Researcher: This site on a NUDIX hydrolase from Hydrogenophilaceae mixes aromatic rings, loop backbone and charges of both signs. A minibinder has to cover the greasy parts without stranding the polar ones.

The target is: MKGGALGGARGIPTAVQVLLLNPKKEVLFQLRRGTGFFDGYWSLPGGHVEPDESLGAAACRELAEELGITVQACDLHPIGVIHRRSDTNRIEFLFSLVRWQGTPLLCEPHRAHALQWAPQDTPPAPLVPYLEAIWTKLGKQWFFELGW

The starting binder is: GEPLYKGGFLTEEATEKQASNSLQVLKEGEDGSRSKRDLRYTVEDLLDMMYVNMGDDYLEMVLSKAREMGLSESLLEWIREIAEELE

Backbone model:
Amino acid sequence: MKGGALGGARGIPTAVQVLLLNPKKEVLFQLRRGTGFFDGYWSLPGGHVEPDESLGAAACRELAEELGITVQACDLHPIGVIHRRSDTNRIEFLFSLVRWQGTPLLCEPHRAHALQWAPQDTPPAPLVPYLEAIWTKLGKQWFFELGW
Amino acid sequence: GEPLYKGGFLTEEATEKQASNSLQVLKEGEDGSRSKRDLRYTVEDLLDMMYVNMGDDYLEMVLSKAREMGLSESLLEWIREIAEELE
């Protein structure tokens, strides 16, 4: 029973997600497609942190891969952490970002169907459940635990 | 829609639906259209979700569903290998 836990060899997966804020104070959302998890829901750009990769490096890499933009790690501002077990067991590190080079474009159409700028207080629906659960508390609360 | 969660966990119905979606991504990925890195993350996330929501029988449940959906034997073996690495 105890020997069946998935945390043994690799530990708990970690991921990064980024709130890109434009001058109009809108956040960039992605409509998930072909990922297997919450497809058809809006989410933030981001993804898994690789084994020998810092959180900042992971965020910059994912933004380059998904949106085709260039980002300096020093411009990423941590805004929260979600430890969730509501669907999968993982730790999500959230950043905000107001500066980048290039124009965000849908560079991975097999993993996302659309990009949409939306005001932060009126995100598109439906949001992935773990973002929906914390969205109005972001900026007011730093740590979130879901499904514990 | 129907609630996705009950008692802090995905419902059995929501878990089954997401498992089917993940397995379909893996099945379609057999044609080489997806990077092996991305497919491996899909397998890892699927196994984690099934463990969290369905418990210790998670691997047998995943493999049974995969077989039912027609995933190749080589893919089933790869899923098993990944599960062994994670345990």

Modeller: Every structure here is modelled, and every verdict on binding is a prediction from a computed interface score, not a measurement. Each step alters the incumbent, the best design so far.

Researcher: What do G8Q and L10R do together in the binder's opening loop?

Modeller: Predicted binding is greatly reduced. G8 only grazes the target, while L10 pairs its backbone with target S86 and rests against target D87. The variant cannot be placed reliably, and neither substitution can be blamed alone.

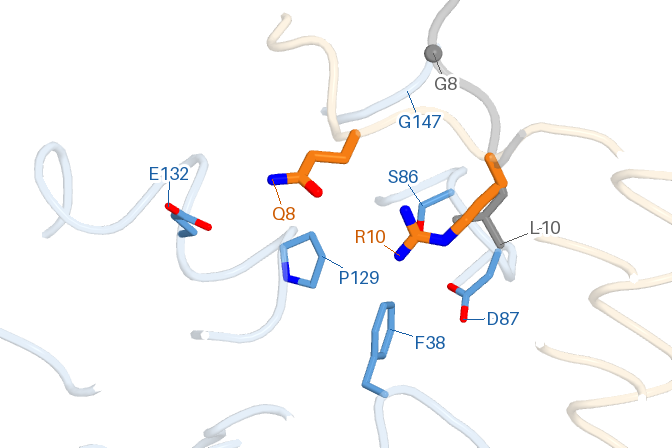
G8Q and L10R near target S86, D87 and G147, with old side chains gray, new ones orange and target residues blue. Only one of the repeated predictions is pictured each time, with dashes for its possible hydrogen bonds; the text counts only contacts that most of the models share.

Researcher: And T42W in helix 2, with E87W at the binder's end?

Modeller: The pair is far inferior by the score. T42 lightly touches target T35 and F37, and E87 skims target L6 and G8. Tryptophan may be too bulky, but there is no dependable pose to show it.

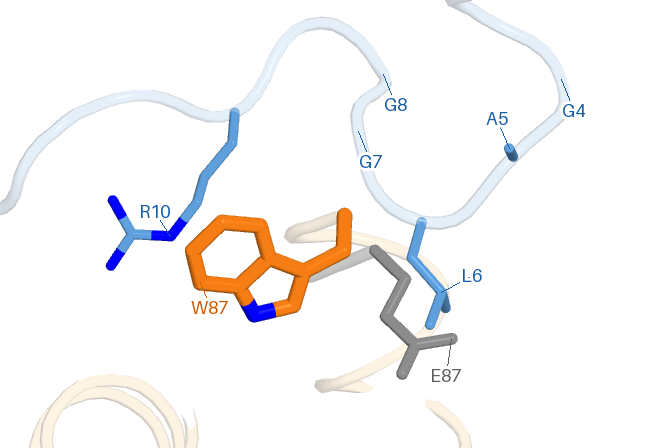
E87W near target L6, G8 and R10.

Researcher: What about E85L in helix 4?

Modeller: Predicted binding is essentially unchanged, so E85 stays. The glutamate just reaches target A9 and leucine makes no lasting contact, suggesting a peripheral position.

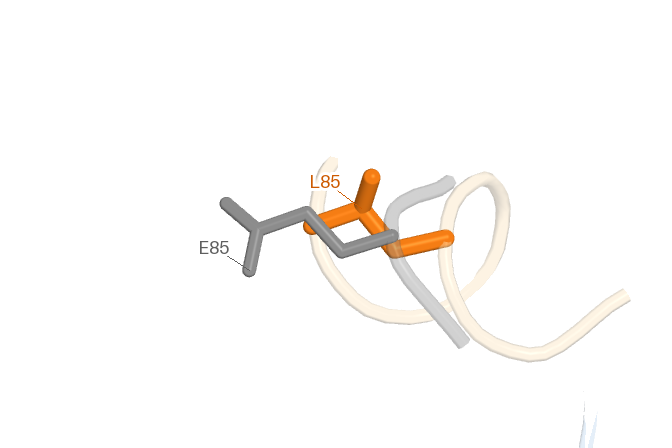
E85L, with no target residue near enough to draw.

Researcher: How does F9K fare in the opening loop?

Modeller: Predicted binding is greatly improved, making this the incumbent. F9 lies against target R85, whereas lysine contacts target G147 despite sitting near that arginine's like charge. Binder L4, Y5 and V52 gain contacts with target Y41, D87 and T88 respectively, so the benefit may come from better overall seating.

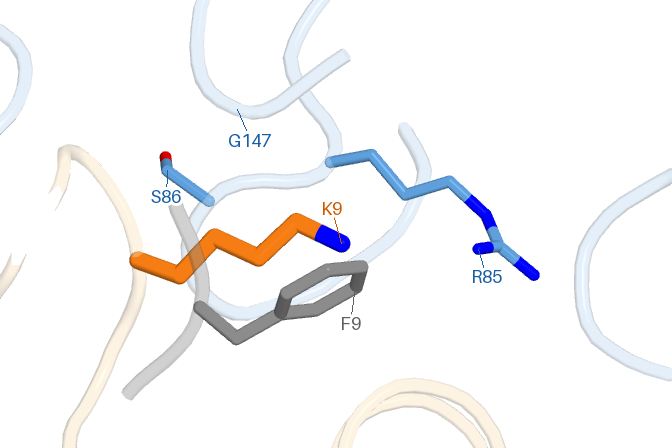
F9K beside target R85, S86 and G147.

Researcher: And D38E in helix 2?

Modeller: It is inferior by the score. Aspartate hardly reaches target R111, while the longer glutamate forms a salt bridge with it. However, binder L4, Y5 and D48 lose interactions with target P129, S86 and R90, which may outweigh the gain.

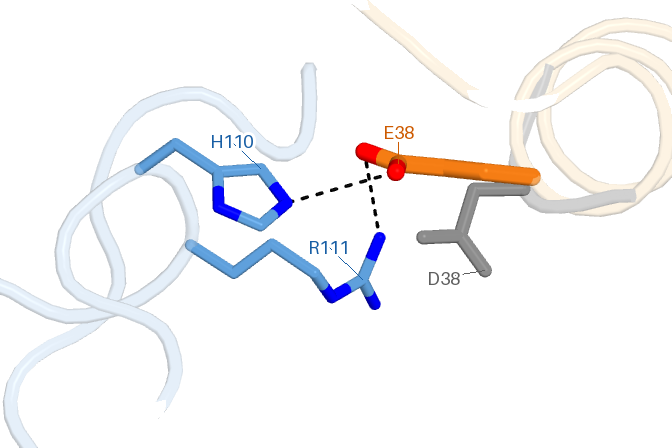
D38E beside target H110 and R111.

Researcher: What does D48N do on the same helix?

Modeller: Predicted binding is improved, and N48 joins the incumbent. Both residues sit against target T88 and N89 and hydrogen-bond to the latter's backbone. The amide gives up a salt bridge with target R90, but a neutral group may be cheaper to bury here.

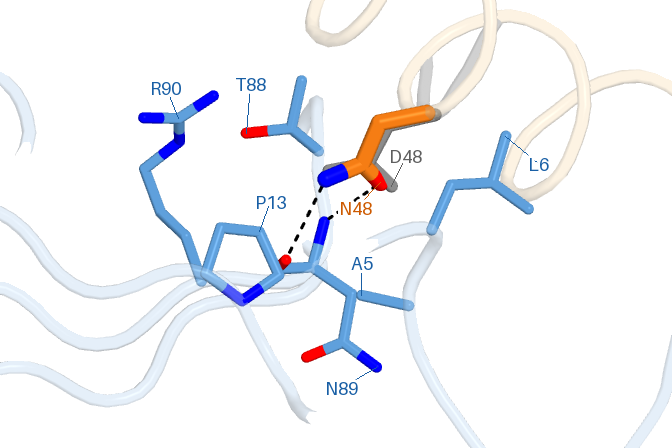
D48N near target T88, N89 and R90.

Researcher: Back in the opening loop, what about K9N?

Modeller: This step is far inferior by the score. In the incumbent, lysine hydrogen-bonds to the backbone of target G147, which the shorter asparagine only brushes. Binder L10 also loses its backbone pairing with target S86, so lysine's reach may help position the loop.

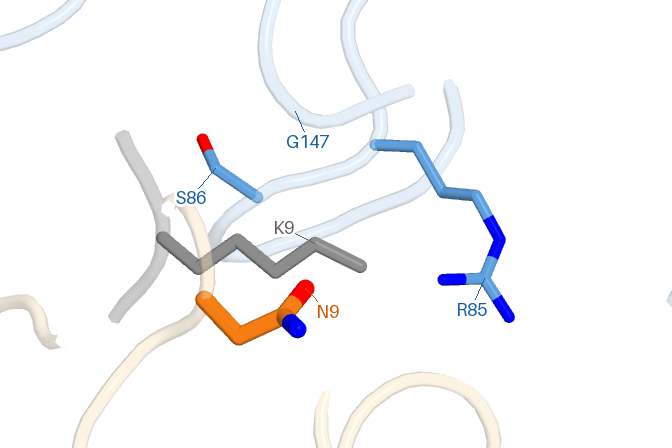
K9N beside target R85, S86 and G147.

Researcher: And R34Y, in the loop before helix 2?

Modeller: Predicted binding is about the same, and R34 stays. Both residues hydrogen-bond to the backbone of target G34 and touch target H110. Tyrosine removes a like charge near target R111, which now pairs with binder D38, yet these apparent gains bring no net advantage.

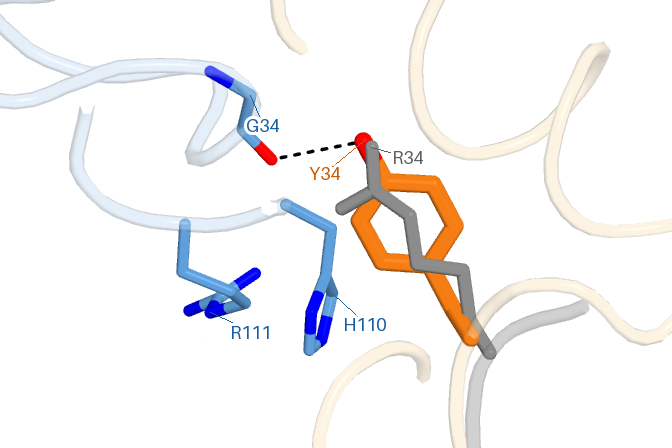
R34Y near target G34, H110 and R111.

Researcher: What happens with G8R in the opening loop?

Modeller: Predicted binding is sharply reduced. Glycine skims target S86 and G147, while arginine engages target G147 and W148, but binder N48 and V52 both lose contact with target T88. A large side chain here may shift the binder, which would also fit the step containing G8Q.

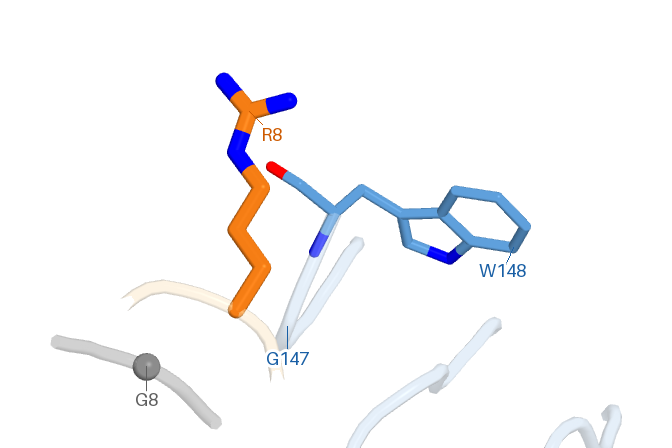
G8R near target G147 and W148, with the old binder laid onto the new pose.

Researcher: What about Y41N in the binder's helix 2?

Modeller: By the score, it is far inferior. Both side chains touch target H48, so the contacts alone don't explain it. An aromatic ring plausibly covers the histidine better than a small amide.

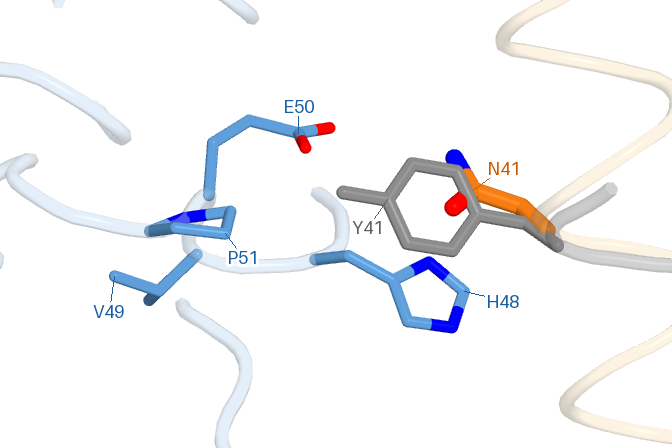
Y41N beside target H48 and E50.

Researcher: And R37M, also in helix 2?

Modeller: Predicted binding is greatly reduced. Arginine forms salt bridges with target E50 and E65, despite target R61 nearby, while methionine finds no stable partner. This acidic pair appears to need positive charge as well as length.

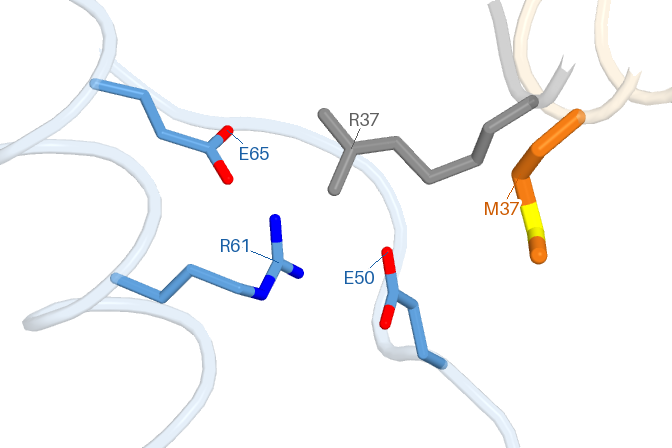
R37M near target E50, R61 and E65.

Researcher: How about R37G with D45V, further along that helix?

Modeller: That combination is far inferior by the score, with no trustworthy pose. It removes the arginine that bridges the two acids, and the carboxylate that bonds with target H48 and R90. The valine's share of the damage cannot be separated.

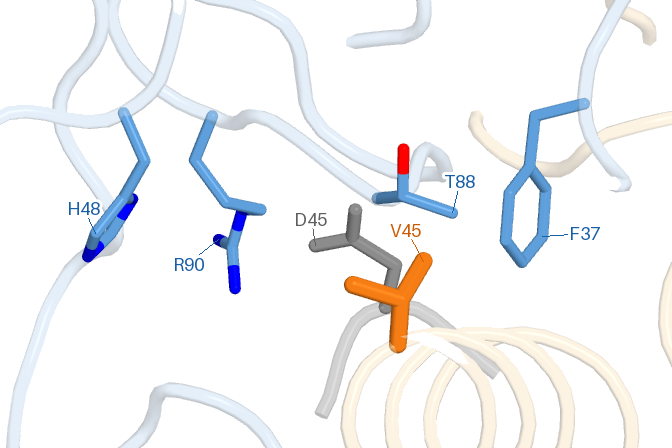
D45V among target F37, H48 and R90.

Researcher: And R37N with N48Q?

Modeller: Predicted binding is again greatly reduced, and the binder's placement is uncertain. Losing arginine's salt bridges could be enough, so this says little about whether glutamine fits against target T88 and N89.

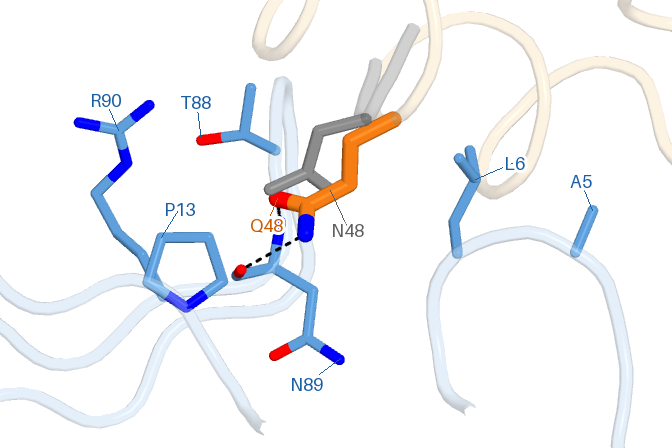
N48Q near target T88, N89 and R90.

Researcher: What of Y5H in the opening loop, with Q18V in helix 1?

Modeller: Together they are far inferior by the score. Histidine keeps tyrosine's contact with target P129 but loses target S86 and D87. Valine still touches target F37 but cannot replace glutamine's hydrogen bond to the backbone of target F38. Binder L10's backbone pairing also goes, and either substitution could be responsible.

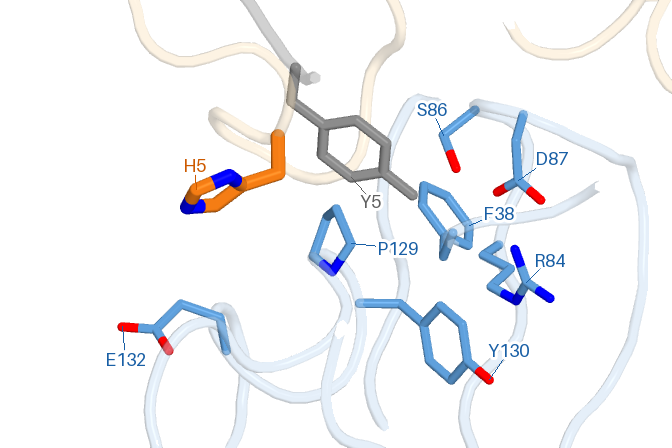
Y5H near target S86, D87 and P129.

Researcher: And Y5H with L86Q in helix 4?

Modeller: Predicted binding is reduced. Histidine touches target F38, S86 and P129, without tyrosine's hydrogen bonds. Glutamine lies by target G4 and G8, abandoning leucine's contact with target L6. Lost hydrophobic packing may contribute, though neither substitution is isolated.

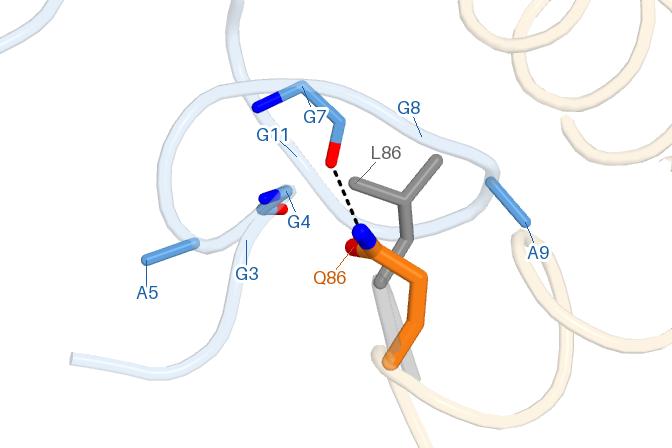
L86Q near target G4 and G8.

Researcher: What about Y5F with S22A in helix 1?

Modeller: The pair is superior by the score, and both enter the incumbent. Phenylalanine nestles among target F38, S86, D87 and P129, giving up tyrosine's hydrogen bonds. Alanine stays against target F37 without serine's bond to the backbone of target G36. Those bonds may not repay the cost of stripping water from the hydroxyls, but the credit belongs to the pair.

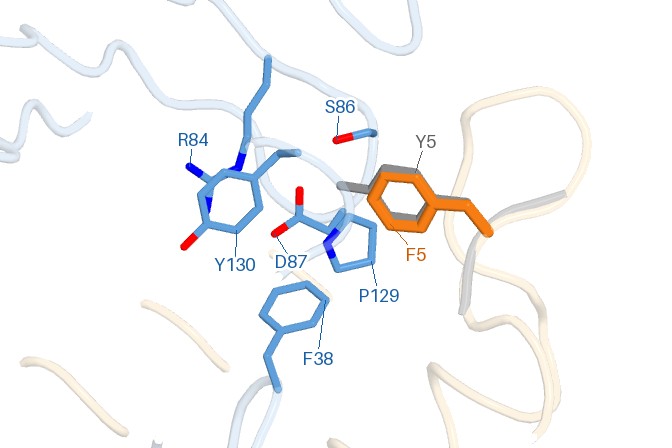
Y5F among target F38, S86, D87 and P129.

Researcher: And Q18M in helix 1?

Modeller: Predicted binding is reduced. Methionine still touches target F38 but loses glutamine's bond to its backbone, along with contact with target F37. Binder L4 and F5 shed contacts too. As with Q18V, the missing amide is a plausible cause.

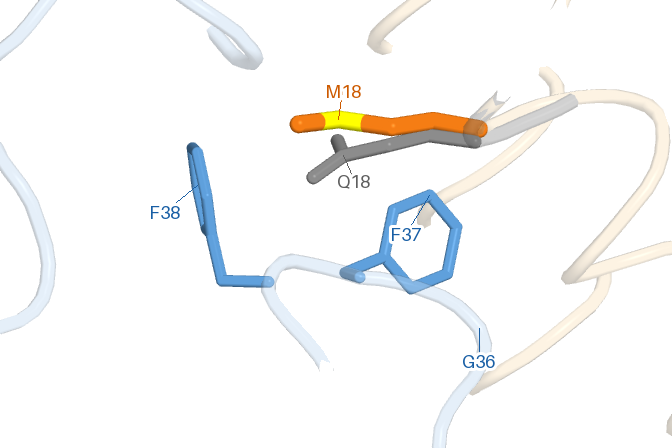
Q18M beside target G36, F37 and F38.

Researcher: Which design is best overall?

Modeller: The one carrying Y5F, F9K, S22A and D48N. Its predicted binding is greatly improved over the start, and its interface is modelled with confidence.

Its sequence is: GEPLFKGGKLTEEATEKQASNALQVLKEGEDGSRSKRDLRYTVEDLLNMMYVNMGDDYLEMVLSKAREMGLSESLLEWIREIAEELE

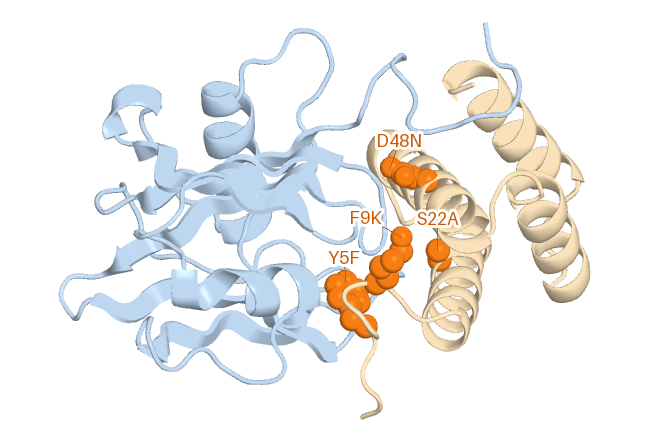
The final complex, with the target pale blue, the binder pale orange and side chains that differ from the start as orange spheres.

Researcher: So what does this target want from a binder?

Modeller: On helix 2, the predictions favor arginine at 37 for target E50 and E65, tyrosine at 41 against target H48, and neutral asparagine at 48 beside target T88 and N89. Binder D45 links target H48 and R90, and binder L86 covers target L6, though neither is tested alone.

In the opening loop, they favor glycine at 8 and lysine at 9 reaching target G147, with L10's backbone paired to target S86. Around target F37 and F38, they favor glutamine at 18 for its bond to the backbone, plus nonpolar phenylalanine at 5 and alanine at 22 taken together.

They argue against bulk at 8, a short amide at 9 or 41, a nonpolar residue at 18 and a neutral one at 37. They also disfavor gaining a salt bridge or hydrogen bond at the expense of contacts elsewhere in the interface.